Side-chain recognition between a minibinder and a HEAT-repeat protein

Target, the PBS lyase HEAT domain repeat-containing protein of Thiocapsa marina: MGGFLVTPSMVIKCLAAIALGESRLDGALDLVRARWNAEPVKRGAAAHLSLRAAALHRSEAALDWLVSFVGDADRASEHVAIAELGAYRNNARQRKRLRGVVAERGNPRLGAANAKAFPPPTPGT

Starting binder, 65 residues: QFKEEFKKMSPSEAISYVLSLLRRVRAARAGGDSGSSSSSLRSLAEALADLFEVFWQMDVDDDDQ

Modelled complex:
Amino acid sequence: MGGFLVTPSMVIKCLAAIALGESRLDGALDLVRARWNAEPVKRGAAAHLSLRAAALHRSEAALDWLVSFVGDADRASEHVAIAELGAYRNNARQRKRLRGVVAERGNPRLGAANAKAFPPPTPGT
Amino acid sequence: QFKEEFKKMSPSEAISYVLSLLRRVRAARAGGDSGSSSSSLRSLAEALADLFEVFWQMDVDDDDQ
Repeated sequence: MGGFLVTPSMVIKCLAAIALGESRLDGALDLVRARWNAEPVKRGAAAHLSLRAAALHRSEAALDWLVSFVGDADRASEHVAIAELGAYRNNARQRKRLRGVVAERGNPRLGAANAKAFPPPTPGT
Repeated sequence: QFKEEFKKMSPSEAISYVLSLLRRVRAARAGGDSGSSSSSLRSLAEALADLFEVFWQMDVDDDDQ
């Protein structure tokens, strides 16, 4: 997500997405997913805020939804989804899950994005 | 109903309103009793749902083309 213009409507959308995600109610996740589906420009910053809200929601359903962007070649924004899932890089279960999903895709660019979002654990072992 | 009032707000008024909702969400998550908090959060989620629909309509009119 490079080249991000900050406008008042974009500030409002960012705050709303944060608030919906942090509320962690099932109804909020439904709205987030519905907004994603309704967005005409899936590669735009507004659509990507739905993915950010899901990452903040932290529910199993939200994480499953984010992972679905990585596992399905027909969905847009898999790189954004991997980046948002990077918030869980210290979670061994999510790291292993995402490694498996990326390996099934066989896409070198996706593998590179996974390595960037989930860098090797600190070498202090 | 909030959709019509929201369309009248200036951008700074709308930002302040949404910030107040975010503060209420954070307060409800941080300090409420688990049972009571979920009722409050449900009210807030409904308010956010109304705003969410209005917000995305605003973007279509101004910034994209």

The target site is mostly helical. A largely nonpolar stretch runs from Pro8 to Leu20, interrupted by Ser9 and Lys13. Glu22, Ser23 and Arg24 follow it, and Leu31, Val32, Arg35, Glu39 and Leu49 lie nearby.

Every structure and binding outcome here is computed rather than measured. Each design is made by editing the incumbent, the best binder so far, and is compared with it. The first incumbent is the starting binder, for which no reliable bound position emerges.

1. Tryptophan in place of Val25, in helix 2, is predicted to impair binding. Neither version settles convincingly on the target, so no contact explains the loss. The edit is dropped.

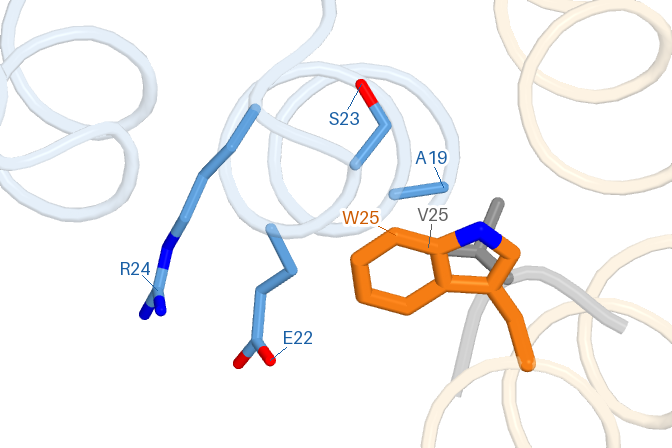
Tryptophan in place of Val25 near target Ala19, Glu22, Ser23 and Arg24, with the old side chain gray, the new one orange and target residues blue. Throughout, dashed lines are the polar contacts of just the one model drawn; a bond that most other predictions lack is treated as absent in the text.

2. With alanine in place of Val18, also in helix 2, predicted affinity is about the same. The binder's placement is uncertain with either side chain, and the incumbent stays.

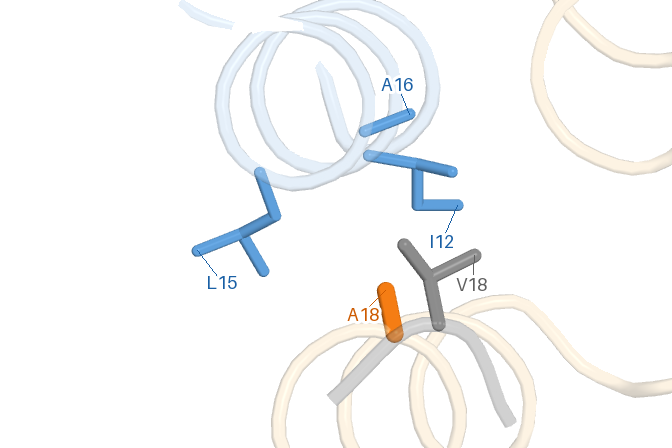
Alanine in place of Val18, with target Ile12, Leu15 and Ala16.

3. Asparagine in place of loop residue Asp59, together with glutamate in place of Asp63 in helix 4, leaves predicted affinity essentially unchanged. Asn59 only brushes target Ser9 and Lys13, and Glu63 finds no lasting partner. Neither edit is kept.

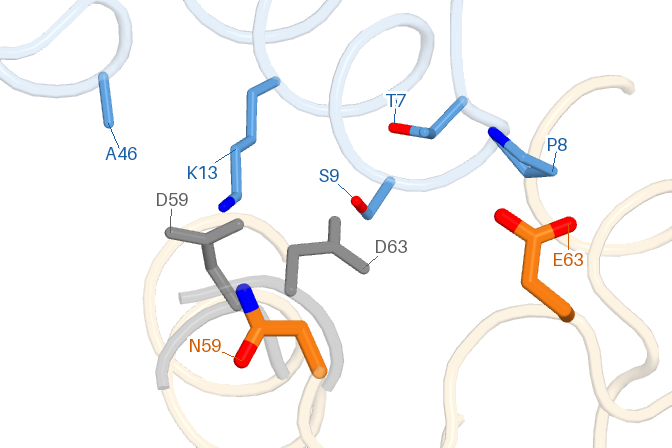
Asparagine and glutamate in place of Asp59 and Asp63, with target Thr7, Pro8, Ser9 and Lys13.

4. With phenylalanine in place of Leu22, in helix 2, predicted affinity falls. The complex remains too poorly defined to show why, and leucine stays.

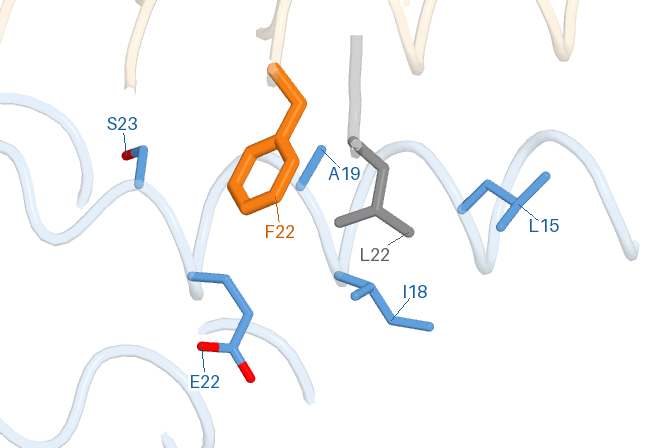
Phenylalanine in place of Leu22, with target Leu15, Ile18, Ala19 and Glu22.

5. Alanine in place of Phe55, in helix 3, is predicted to improve binding greatly. The binder now has a definable position, with Ala55 lightly touching target Ile12 and Lys13. So slight a contact can hardly supply the gain itself; more probably, the phenyl ring was keeping the helix from approaching the target. This design becomes the incumbent.

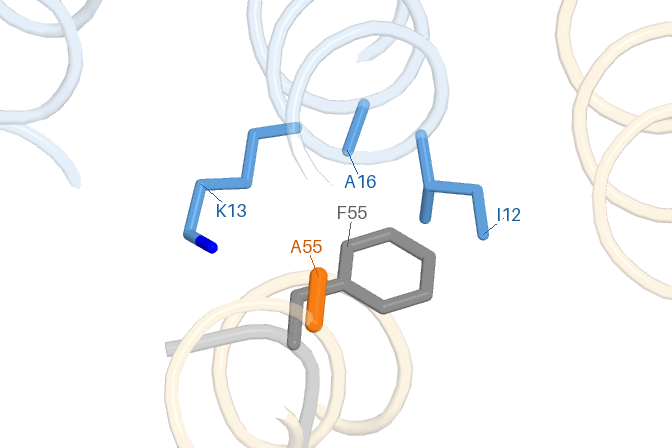
Alanine in place of Phe55, with target Ile12, Lys13 and Ala16.

6. Alanine in place of Val18 is tried on the new incumbent, and predicted affinity rises. Both side chains rest against target Leu15, but binder Ala55 now also sits firmly against target Ile12. The smaller residue may allow a closer fit, a benefit that would go unseen in design 2, where the binder had no settled position. The edit is kept.

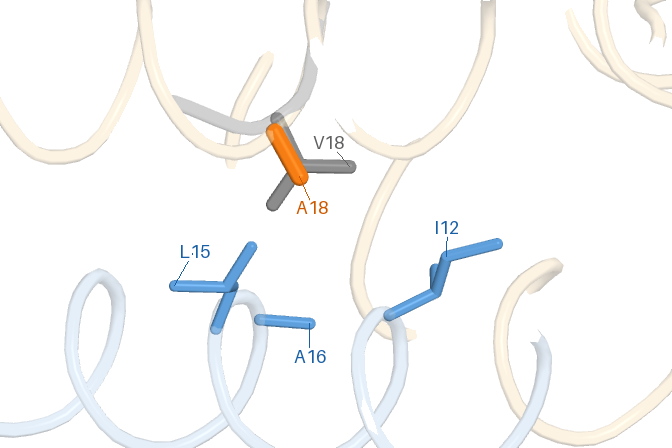
Alanine in place of Val18 in the Ala55 binder, with target Ile12, Leu15 and Ala16.

7. With alanine in place of Ser36 and glutamine in place of Ser38, both in helix 3, predicted affinity is higher. Neither position holds a contact with the target before or after. Both new residues favor a helix more than serine does, so a steadier fold is a plausible cause. The pair is carried forward.

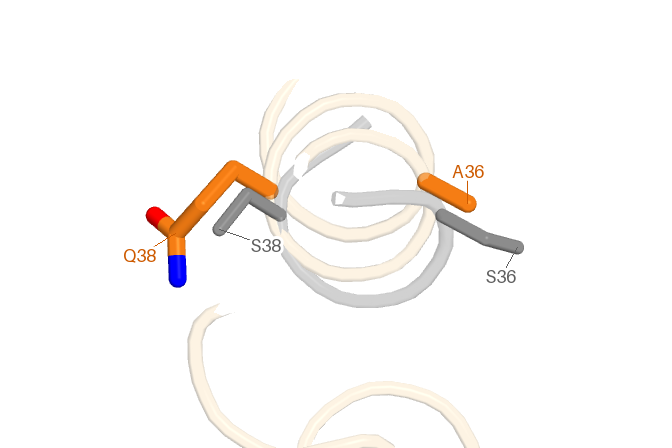
Alanine and glutamine in place of Ser36 and Ser38, with no target residue near enough to draw.

8. Leucine in place of Phe52, in helix 3, is predicted to impair binding. The phenyl ring lies among target Ala16, Ala17, Leu20, Leu31, Val32 and Arg35, whereas leucine reaches only Lys13 and Ala16. The hydrogen bond from the backbone of binder Ala55 to target Lys13 also disappears. Leucine is nonpolar but apparently too small to fill this pocket, and phenylalanine stays.

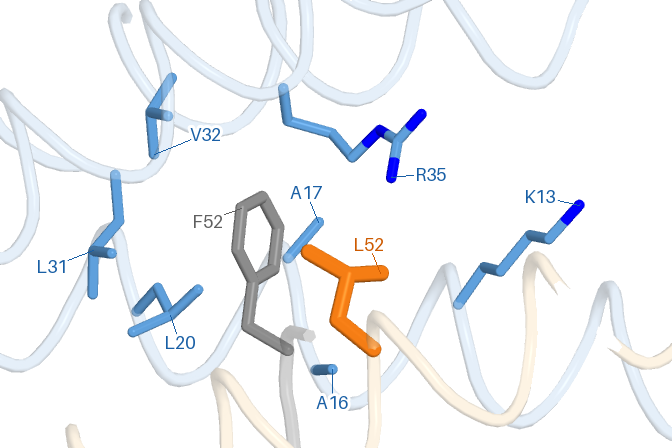
Leucine in place of Phe52, with target Lys13, Ala16, Leu20, Leu31, Val32 and Arg35.

9. Valine in place of Ala45 in helix 3 is combined with glutamate in place of Asp62 in helix 4, and predicted affinity falls sharply. Ala45 grazes target Leu25, while Val45 presses against Leu20 and Ala28. Glu62 loses the aspartate's faint contact with target Ser9. Binder Phe52 parts from target Leu31 and Val32, and the backbone hydrogen bond of binder Ala55 is lost. Valine may wedge the helix away, though its effect is not isolated. Both edits are dropped.

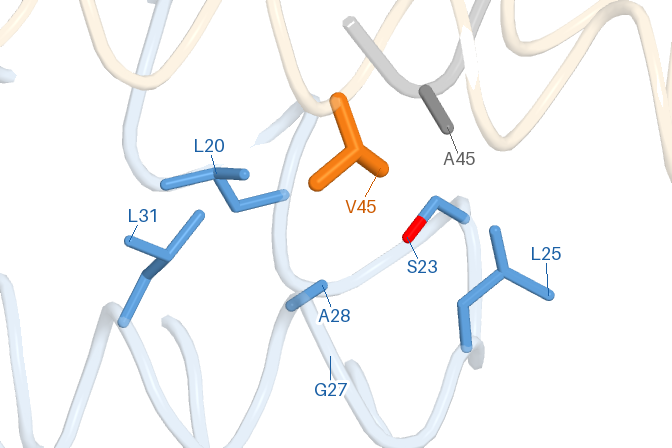
Valine in place of Ala45, with target Leu20, Leu25, Ala28 and Leu31.

10. With tyrosine in place of Leu48, in helix 3, predicted affinity decreases. Leucine lies against target Ala19 and Leu20; tyrosine meets Ala16, Leu20 and Arg35, and the whole binder shifts. New contacts form elsewhere, but binder Phe52 loses target Ala17 and Leu20. The larger ring probably competes for the space that Phe52 fills, and the incumbent stands.

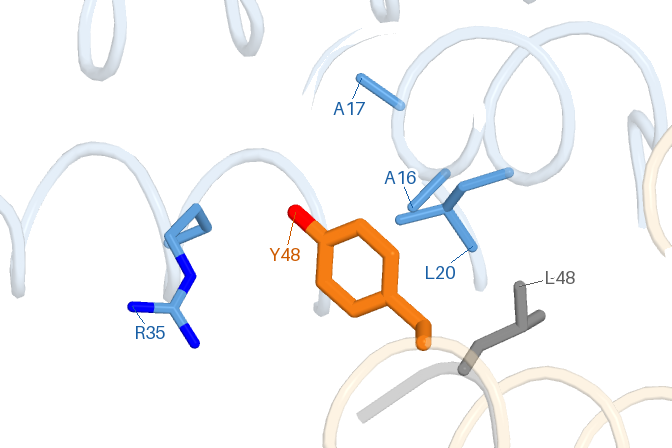
Tyrosine in place of Leu48, with the old binder laid onto the new pose beside target Ala16, Ala17, Leu20 and Arg35.

11. Tyrosine in place of Asp62 in helix 4, with methionine in place of terminal Gln65, is predicted to improve binding. Where aspartate skims target Ser9, tyrosine lays its ring against Ile12, a suitably nonpolar partner. Binder Asp63 gains hydrogen bonds to the side chain and backbone of target Ser9, and binder Leu41 reaches target Ser23. Position 65 stays free of steady contacts, which points to the tyrosine without isolating it. Both edits enter the incumbent.

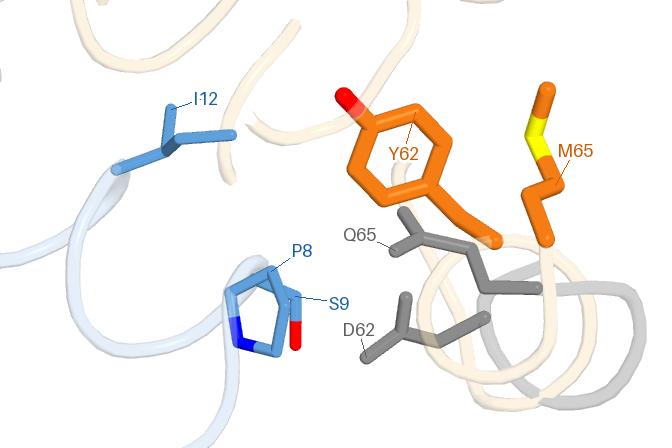
Tyrosine and methionine in place of Asp62 and Gln65, with target Pro8, Ser9 and Ile12.

12. With alanine in place of Leu51 and valine in place of Trp56, both in helix 3, predicted affinity is much lower. Leu51 covers target Ala16, whereas alanine merely grazes Ile12. Trp56 lies against target Lys13, Arg35 and Leu49 and hydrogen-bonds to Glu39; valine retains only Arg35. Both edits strip surface from the binding face, and neither is kept.

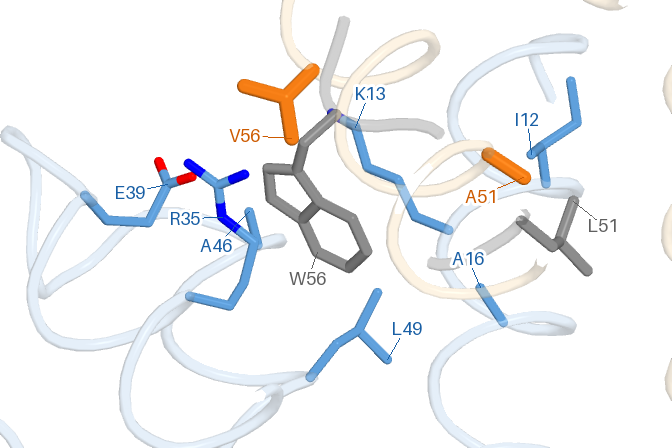
Alanine and valine in place of Leu51 and Trp56, with target Ile12, Lys13, Ala16, Arg35 and Glu39.

13. Valine in place of Trp56, now alone, is predicted to impair binding. It makes only glancing contact with target Lys13, Arg35 and Glu39, having neither the indole's broad face nor its hydrogen-bonding NH. Tryptophan stays. The loss is smaller than in design 12, which suggests that Leu51 also contributes.

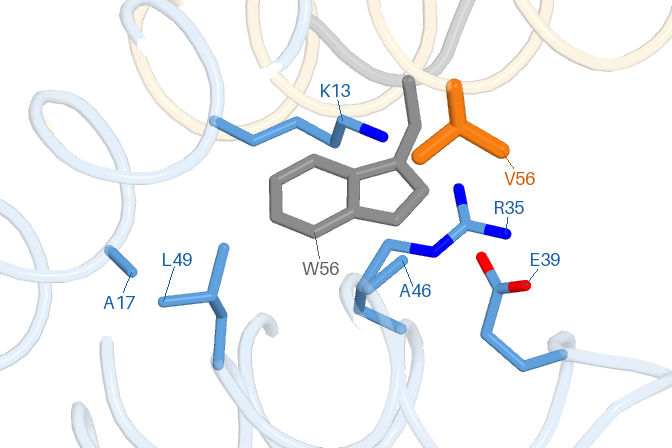
Valine in place of Trp56, with target Lys13, Arg35, Glu39 and Leu49.

14. Valine in place of Ala45 is paired with serine in place of loop residue Asp59, and predicted affinity decreases steeply. Val45 sits more firmly against target Leu25 than alanine does, and Ser59 brushes target Ser9 and Lys13, where aspartate has no steady partner. However, binder Ala55 loses its hydrogen bond to target Lys13, and binder Trp56 leaves target Leu49. The new contacts seem to come at the expense of better ones. Both edits are dropped.

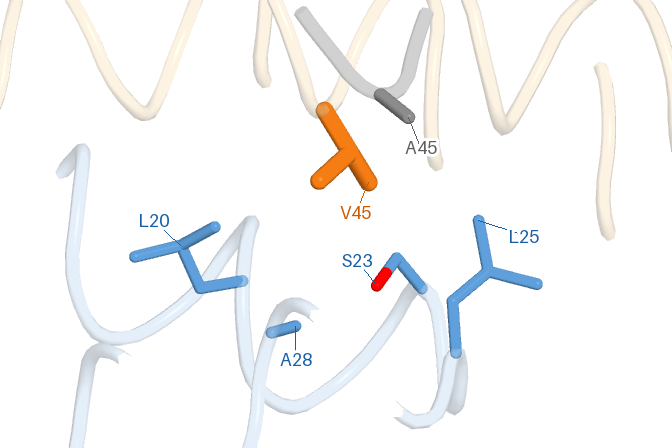
Valine in place of Ala45, with target Leu20, Ser23, Leu25 and Ala28.

15. With histidine in place of Arg29 in helix 2 and valine in place of Ala45, predicted affinity is lower. Histidine keeps the hydrogen bond to the backbone of target Glu22, adds one to Ser23, and removes a positive charge from beside target Arg24. Val45 again meets target Leu25, but binder Leu41 and Leu48 lose target Ser23 and Leu20, respectively. Every design with Val45 has lost ground, making it the likelier cause, although it always has a companion edit. The incumbent stays.

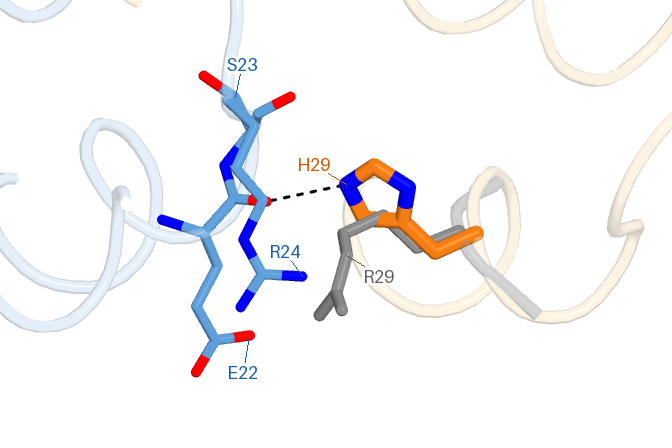
Histidine in place of Arg29, with target Glu22, Ser23 and Arg24.

16. Tyrosine in place of Phe6 in helix 1, along with valine in place of Trp56, is predicted to impair binding. Tyr6 gives up the phenylalanine's contact with target Ile12, and Val56 only skims target Lys13, Arg35 and Glu39. Valine alone produces both a comparable loss and the same separation of position 6 from target Ile12, so the added hydroxyl cannot be blamed. Neither edit is kept.

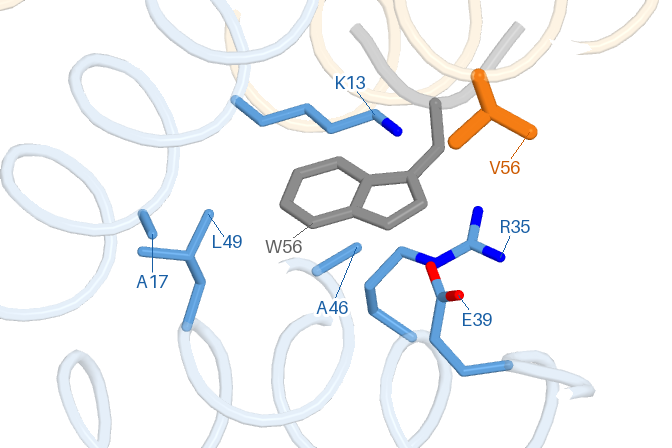
Valine in place of Trp56, beside target Lys13, Ala17, Arg35, Glu39 and Leu49.

17. With leucine in place of Phe52 and serine in place of Asp59, predicted affinity falls a long way. Leucine touches target Lys13, Ala16 and Arg35 but vacates the pocket by Leu20, Leu31 and Val32. Ser59 gains a hydrogen bond to target Lys13, while binder Ala55 loses its own and binder Trp56 loses target Glu39 and Leu49. The drop exceeds that of design 8, so serine may add to the cost, though the incumbents differ. Both edits are dropped.

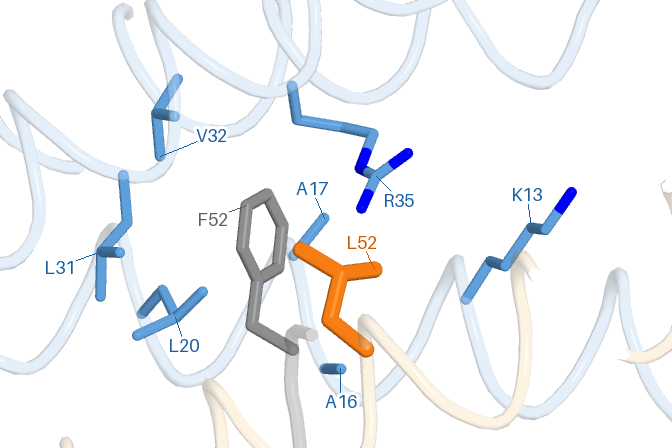
Leucine in place of Phe52, beside target Lys13, Ala16, Leu20, Leu31 and Arg35.

The best binder overall is design 11, which carries Ala18, Ala36, Gln38, Ala55, Tyr62 and Met65. Its interface is modelled with confidence, and its predicted affinity is far higher than that of the starting binder.

Final binder: QFKEEFKKMSPSEAISYALSLLRRVRAARAGGDSGASQSSLRSLAEALADLFEVAWQMDVDYDDM

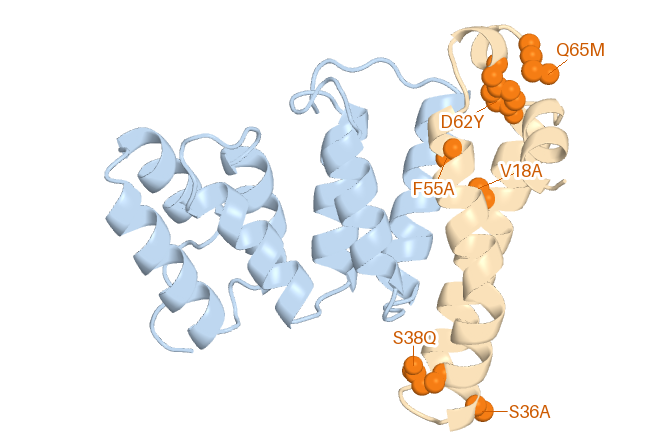
The final complex, with the target pale blue, the binder pale orange and the side chains that differ from the start as orange spheres.

For this target, the predictions favor a binder whose helix 3 combines large aromatic anchors with small residues at points of close approach. Phe52 fills the pocket around target Leu20, Leu31 and Val32, and Trp56 lies along target Lys13 and Arg35 while hydrogen-bonding to Glu39. Leucines at binder positions 48 and 51 cover target Ala16, Ala19 and Leu20. Alanine is favored at binder positions 55 and 18, facing target Ile12 and Leu15, and less certainly at 45.

At the edges, the favored design sets binder Tyr62 against target Ile12 and Asp63 against target Ser9. Binder Arg26 forms a salt bridge with target Glu22, although no edit tests it. Helix-forming residues at binder positions 36 and 38 appear to help without touching the target.

The predictions disfavor shrinking binder residues 52 or 56 and placing a ring at 48 or 55. Valine at 45 and serine at 59 are suspect, though neither is tested alone. Larger rings at 22 and 25 also fare poorly, but are tried only before the binder has a settled position. Across these designs, a new contact is seldom worth having if it loosens the aromatic anchors.